# Shaping a nanobody against a plasmid stabilization protein

The target is a plasmid stabilization system protein from Planctomycetota, or possibly one domain of it. The site combines its N-terminal strand with a neighbouring helical surface of hydrophobic and charged side chains.

Target sequence: MKIHIKKSARKELMKLPDNILIKTFKTILSLSDNPYPGGFDKVEGKDNQLRLWIDKNYRILYGINSNKDRLDIVAIRHKSEKIYK

Starting nanobody: QVQLQESGGGLVQAGGSLRLSCTVSGRTASDYAPGWFRQAAGKGREFVAAMFSATGKAYHTDSVKGRFTISKDSAKNTMYLQMNSLKPEDTAVYYCAHMPFDYTDDGLYITRNWGQGTQVTVSS

Nothing here is measured; all structures and effects are predicted. Numbering runs sequentially along each chain, without an antibody scheme. Each candidate is made from the parent sequence, meaning the best design so far.

## The CDR3 strand pairing and CDR2

When p.Asp105Glu, p.Leu108Phe and p.Ile110Trp are introduced into CDR3, predicted binding is greatly weakened. In the parent sequence, Leu108 and Ile110 pair backbone to backbone with target Ile5 and Ile3, while Asp105 grazes target Lys7. The larger rings may crowd this pairing, but the candidate has no reliable pose to inspect.

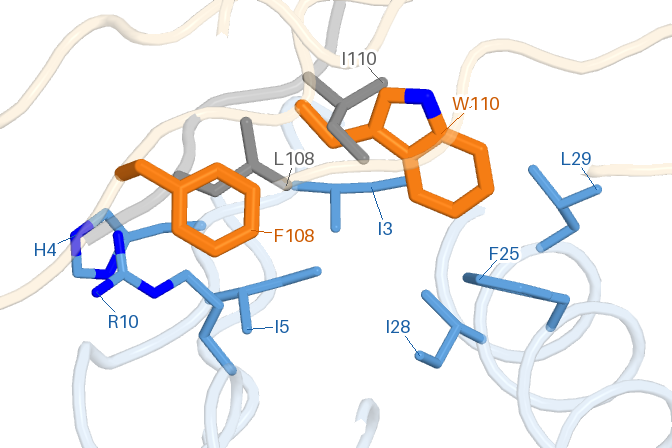
Substitutions p.Ile110Trp and p.Leu108Phe near target Ile3, Ile5 and Arg10, with old side chains gray, new ones orange and target residues blue. Here and below, any dashes link polar atoms that lie close in one sampled model; the text goes by what most predictions agree on, which may be fewer bonds.

Assessed against the parent sequence, a candidate with p.Asp106Leu, p.Leu108Thr and p.Arg112Lys is predicted to bind far worse. Binder Asp106 starts with a backbone hydrogen bond to target His4, and binder Arg112 bonds to target Ser32 and Asp33. The new complex is too uncertain to show what survives.

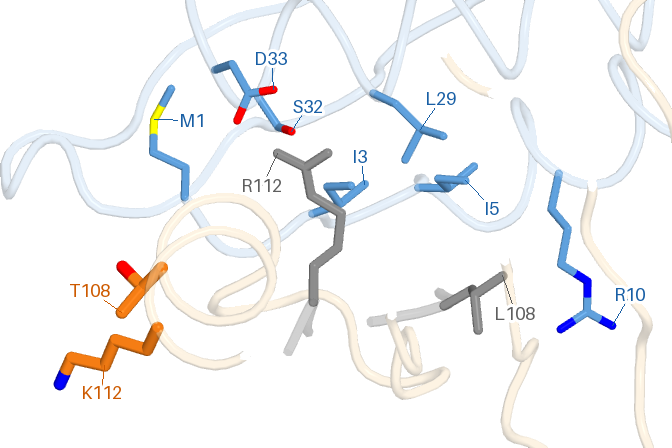
Substitutions p.Arg112Lys and p.Leu108Thr, laid onto the earlier pose, near target Ile5, Ser32 and Asp33.

Set against the parent sequence, the combination of p.Phe52Ile, p.Asp105Gln, p.Ile110Met and p.Arg112Asn is far inferior in modelled binding. It alters both CDR2's contact with target Phe25 and CDR3's packing against target Ile3, and no dependable pose emerges.

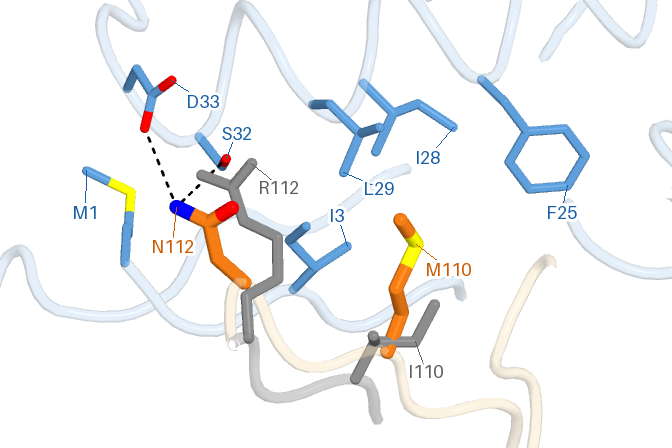
Substitutions p.Ile110Met and p.Arg112Asn near target Ile3, Ser32 and Asp33.

Binding after p.Phe52Leu, p.Tyr103Arg and p.Gly107Ser is predicted to be much reduced. Binder Tyr103 lies against target Arg10, where another arginine could be repelled, and binder Gly107 skirts the target strand. Without a trustworthy pose, the cause stays open.

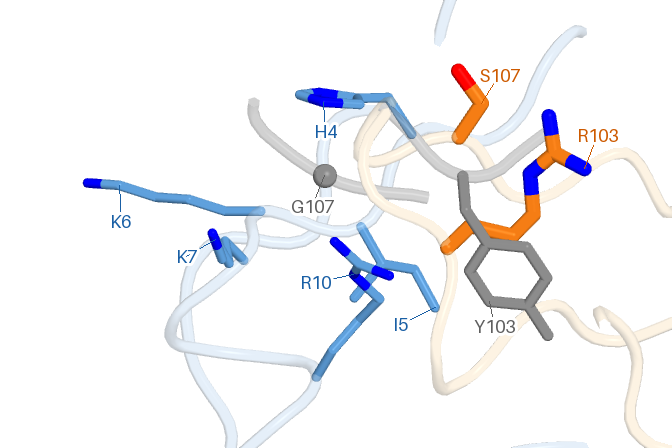
Substitutions p.Tyr103Arg and p.Gly107Ser near target His4, Lys7 and Arg10.

The candidate with p.Phe52Val, p.Asp106Glu, p.Gly107Arg and p.Tyr109Phe shows far poorer predicted binding. Binder Asp106 and Tyr109 originally meet target His4, and the added arginine could sit unfavourably near target Lys6 and Lys7. This nanobody cannot be placed confidently either, and the starting design remains the parent sequence.

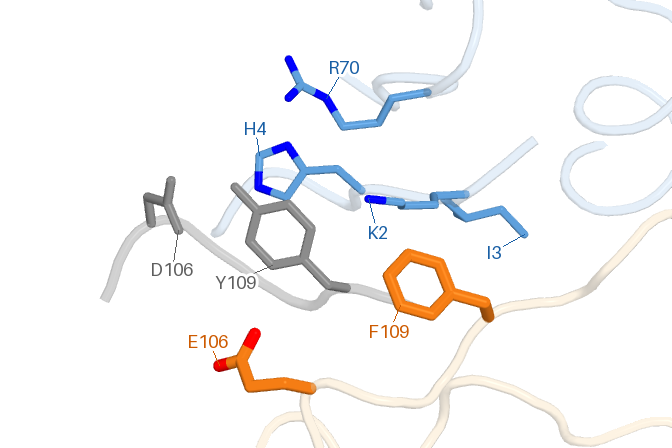
Substitutions p.Asp106Glu and p.Tyr109Phe, laid onto the earlier pose, near target His4 and Arg70.

## CDR1 and the surface around target Ile3 and Phe25

With the parent sequence as baseline, p.Pro34Met raises predicted affinity greatly and is carried forward. Neither side chain at this CDR1 position makes steady target contact, so contacts do not explain the gain. Methionine may relax the backbone or improve the nanobody's internal packing.

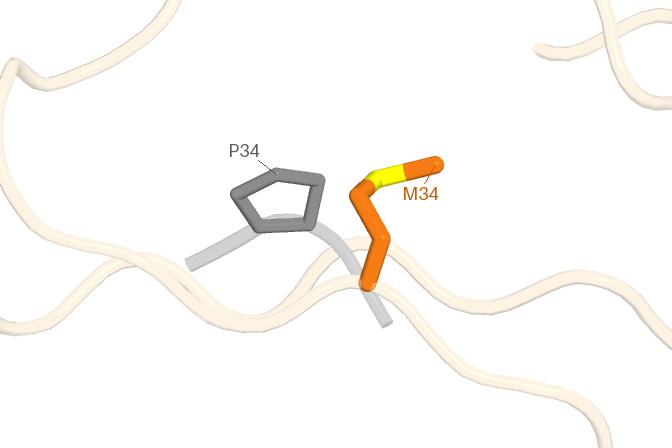
Substitution p.Pro34Met, with no target residue close enough to draw.

When p.Lys57Arg, p.Asp105Ala and p.Ile110Val are introduced, expected binding weakens sharply. Binder Arg57 keeps the salt bridge to target Asp18, Ala105 still brushes target Lys7, and Val110 still pairs with target Ile3. These contacts leave the loss unexplained.

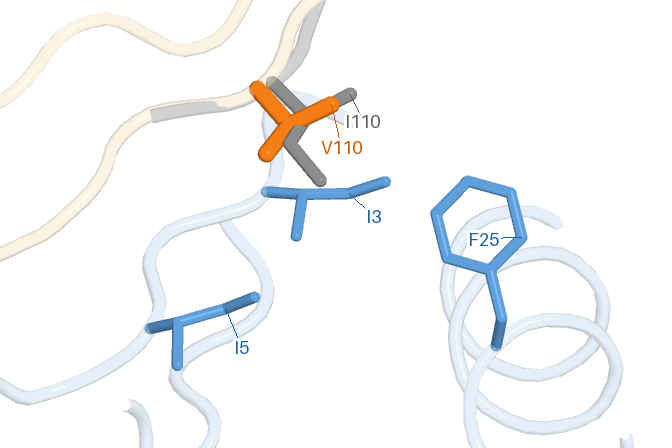
Substitution p.Ile110Val near target Ile3, Ile5 and Phe25.

Tested alone against the parent sequence, p.Ile110Leu is predicted to bind worse. Leucine preserves the pairing and packing with target Ile3, but binder Phe101 loses contact with target Phe25. Different branching may disturb neighbouring side chains in this background.

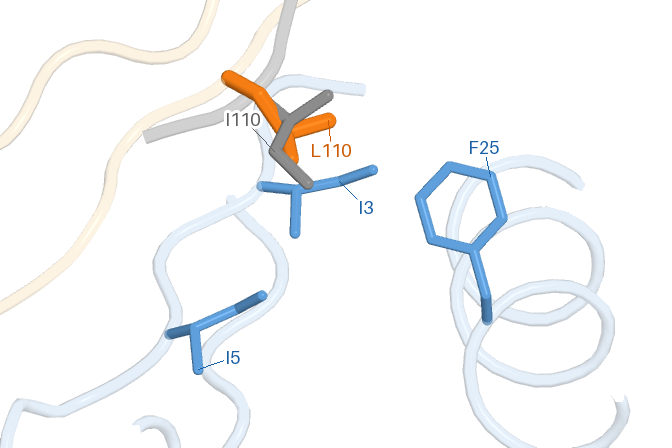
Substitution p.Ile110Leu near target Ile3, Ile5 and Phe25.

## The helical face around target Ile22

Compared with the parent sequence, the candidate carrying p.Tyr59His, p.Tyr103Met and p.Asp105Ser is far inferior in computed binding. It gives up tyrosines resting on target Ile22 and Arg10, and yields no credible pose from which to separate their effects.

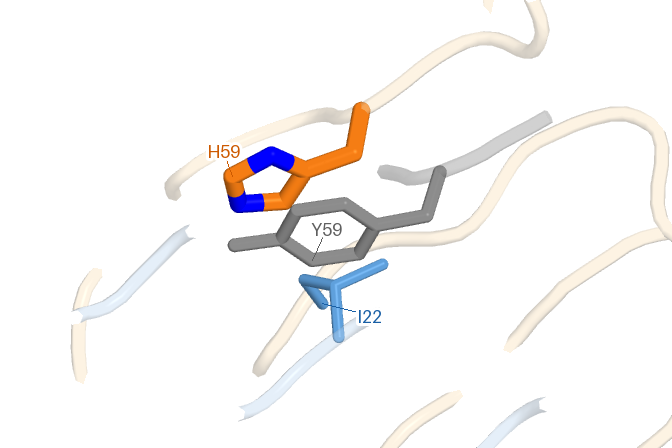
Substitution p.Tyr59His near target Ile22.

Predicted binding after p.Ala33Glu is reduced. Both CDR1 side chains only graze target Phe25, and binder Thr111 gains packing against target Lys2. A carboxylate may be costly beside a hydrophobic ring, with no evident charge partner.

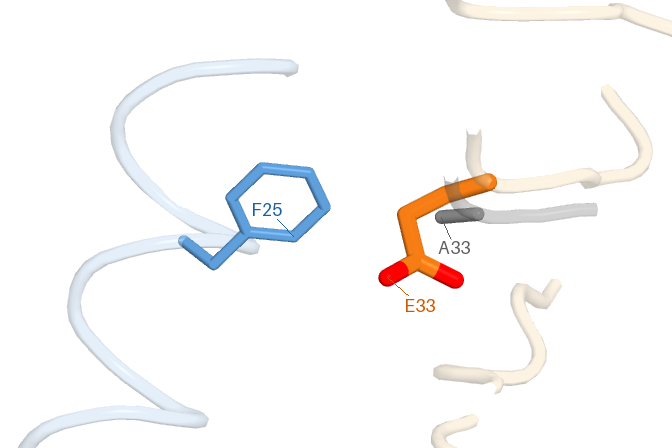
Substitution p.Ala33Glu near target Phe25.

The candidate with p.Ala54Ser, p.Ala58Phe and p.Tyr59Gly shows better predicted binding and becomes the parent sequence. Tyrosine's packing against target Ile22 gives way to light touches from binder Phe58 and Gly59, while Ser54 makes no steady contact. Binder Ala50, Phe52 and Lys57 gain packing against target Phe25, Leu21 and Asp18, respectively, suggesting that CDR2 settles better as a whole.

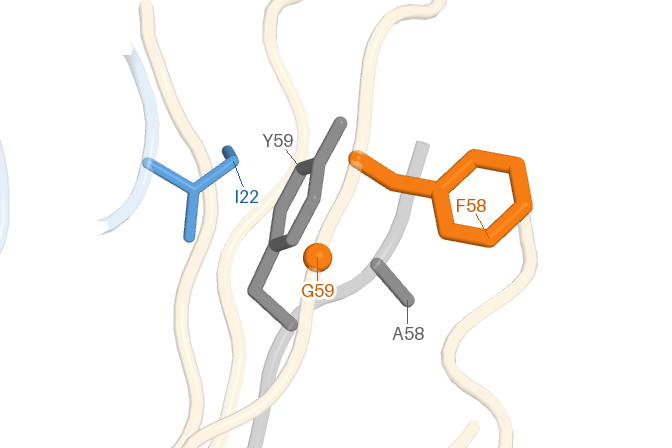
Substitutions p.Tyr59Gly and p.Ala58Phe near target Ile22.

From this baseline, p.Ala29Pro, p.Phe58Ala, p.Gly59Tyr and p.Asp105Ser together lower predicted affinity. The restored tyrosine regains target Ile22, but binder Ala50 and Phe52 lose packing, consistent with undoing that CDR2 fit. Binder Ser105 also loses aspartate's backbone hydrogen bond to target Lys7, while position 29 stays off the interface.

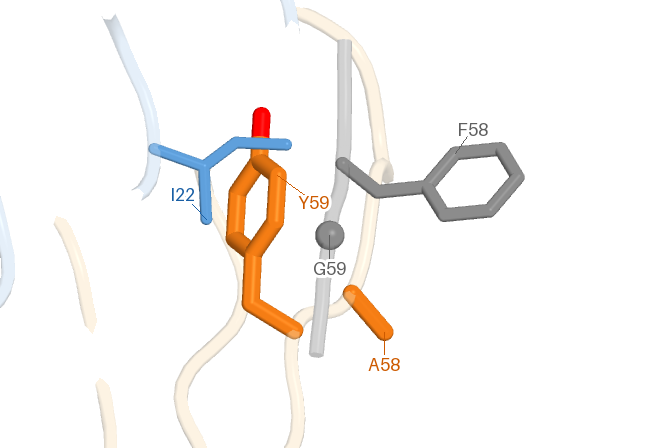
Substitutions p.Gly59Tyr and p.Phe58Ala near target Ile22.

## CDR3 between strand and helix

When p.Ala50Gly, p.Phe101Arg and p.Arg112Phe enter the parent sequence, modelled binding is greatly weakened. Binder positions 50 and 101 both release target Phe25, and the pose shifts. Binder Phe112 reaches target Ile3 and Phe25 but gives up arginine's polar bonds, so the new packing apparently fails to compensate.

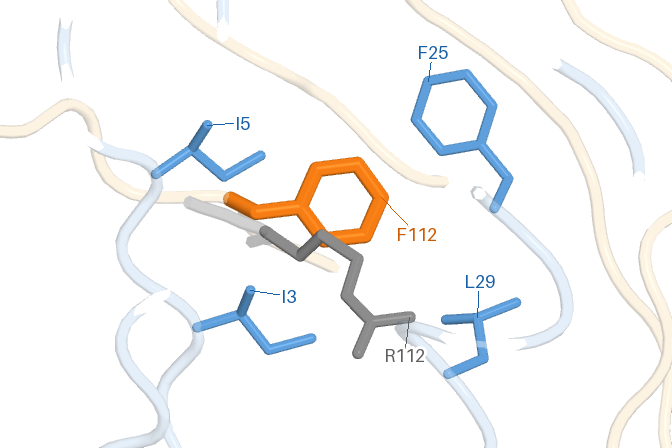
Substitution p.Arg112Phe near target Ile3, Phe25 and Leu29, with the old binder laid onto the new pose.

A candidate with p.Ala50Thr, p.Phe58Leu, p.Leu108Phe and p.Arg112Asn is judged about equivalent in predicted binding and is not kept. Binder positions 50 and 58 retain their contacts, and Phe108 adds packing against target Arg10. Binder Asn112 loses target Leu29, Ser32 and Asp33, so those contacts seem dispensable or offset here.

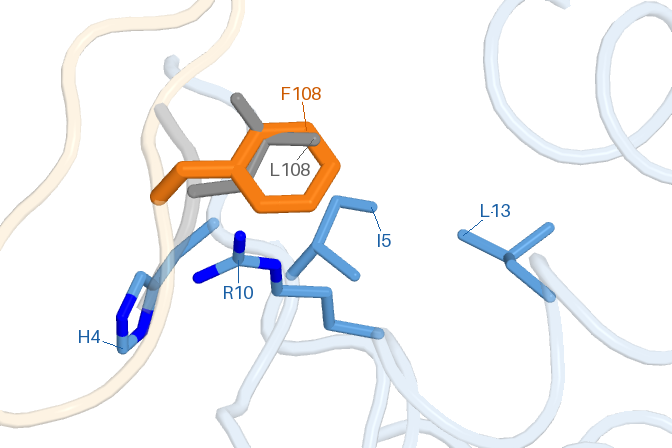
Substitution p.Leu108Phe near target Ile5 and Arg10.

Set against the parent sequence, the combination of p.Asp106Thr, p.Gly107Trp and p.Arg112Trp is far inferior in predicted binding. Both tryptophans find packing, along the target strand and around target Phe25, but binder Met99 and Phe101 lose their helix contacts. The added bulk may displace a better fit.

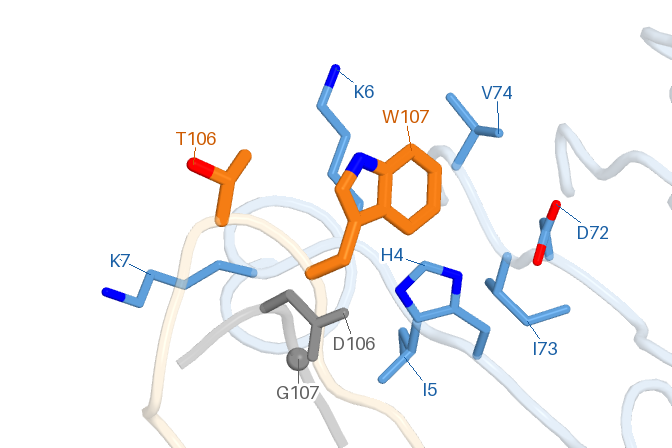
Substitutions p.Gly107Trp and p.Asp106Thr near target His4, Lys6, Lys7 and Asp72.

Binding after p.Ala29Ser, p.Pro100Asn, p.Leu108Tyr and p.Ile110Leu is predicted to improve, and all four are carried forward. With the backbone pairing intact, binder Tyr108 trades packing against target Ile5 for Lys7 and Arg10, whose long cationic side chains suit an aromatic ring. Binder Leu110 adds target Phe25, while binder Ser29 and Asn100 make no steady contact. Since p.Ile110Leu alone was unfavourable earlier, the other changes may accommodate or outweigh it.

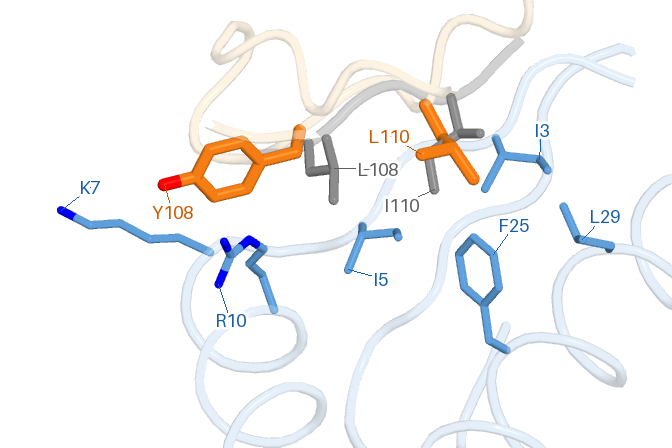
Substitutions p.Leu108Tyr and p.Ile110Leu near target Ile3, Lys7, Arg10 and Phe25.

## Aromatic contacts across the site

The candidate with p.Ala33Gly, p.Phe52Ala, p.Asp106Ser and p.Tyr109Trp shows far poorer computed binding. Binder Ala52 keeps target Leu21 but loses Met14 and Phe25, and binder Ser106 loses the backbone pairing with target Lys7. Binder Trp109 spreads along the strand without tyrosine's hydrogen bond to target Arg70. The pose shifts, perhaps because several anchors go together.

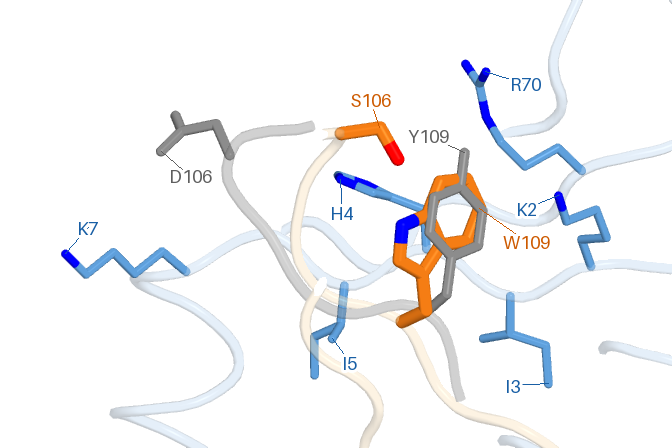
Substitutions p.Tyr109Trp and p.Asp106Ser near target His4, Lys7 and Arg70.

Relative to the parent sequence, p.Ala50Leu, p.Phe101Tyr, p.Gly107Asn and p.Arg112Ile lower predicted affinity sharply. Binder Tyr101 keeps target Ile5 but exchanges Arg10 and Met14 for Phe25. Binder Leu50 and Ile112 gain helix packing, yet hydrogen bonds to target Lys26 and His4 disappear elsewhere, suggesting a poorer overall fit.

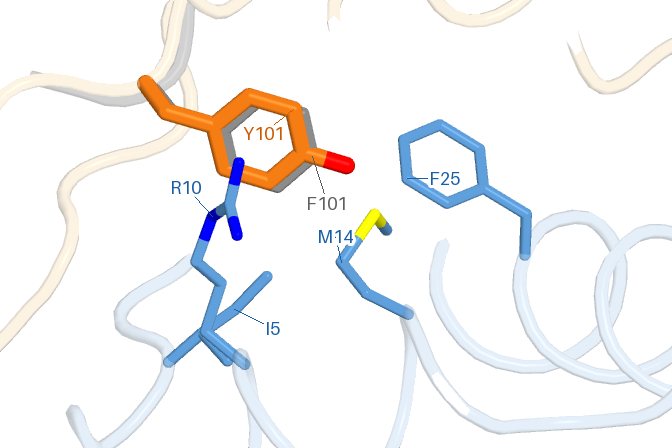
Substitution p.Phe101Tyr near target Ile5, Arg10, Met14 and Phe25.

When p.Phe52Asp is introduced alone, predicted binding is greatly weakened. Aspartate forms a salt bridge with target Arg10 and still meets Leu21 and Phe25, but loses Met14, while binder Lys57 loses its bridge to target Asp18. A new charge pair seems poor compensation for removing a ring from this hydrophobic patch.

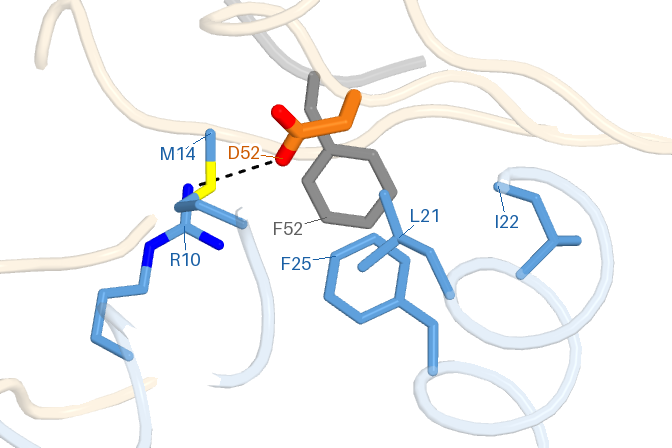
Substitution p.Phe52Asp near target Arg10, Met14, Leu21 and Phe25.

## The interface as a whole

The best design carries p.Ala29Ser, p.Pro34Met, p.Ala54Ser, p.Ala58Phe, p.Tyr59Gly, p.Pro100Asn, p.Leu108Tyr and p.Ile110Leu. It is predicted to bind far better than the start, with a confidently modelled interface.

Final nanobody: QVQLQESGGGLVQAGGSLRLSCTVSGRTSSDYAMGWFRQAAGKGREFVAAMFSSTGKFGHTDSVKGRFTISKDSAKNTMYLQMNSLKPEDTAVYYCAHMNFDYTDDGYYLTRNWGQGTQVTVSS

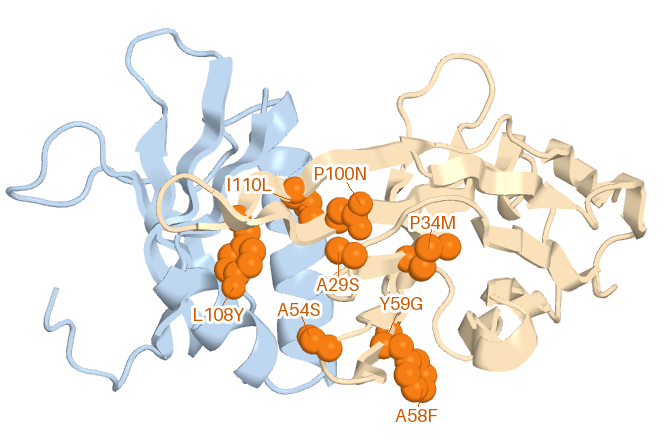
The final complex, with the target pale blue, the binder pale orange and side chains that differ from the start as orange spheres.

Along the strand, the predictions favour backbone pairing from binder positions 106, 108 and 110 to target Lys7, Ile5 and Ile3. The preferred combination has aspartate at 106, glycine at 107, an aromatic at 108 and an aliphatic residue at 110, with binder Tyr109 reaching target His4 and Arg70.

On the helical surface, they favour hydrophobic cover: binder Phe52 over target Met14, Leu21 and Phe25, binder Phe101 nearby, and small side chains at 33 and 50. At the rim, binder Asp31 and Lys57 complement target Arg10 and Asp18. Away from direct contact, binder position 34 strongly prefers methionine to proline.

They disfavour acidic residues at binder positions 33 and 52, and added bulk that costs existing contacts. Every candidate replacing binder Asp106 or Gly107 also fares much worse, although neither position is tested alone.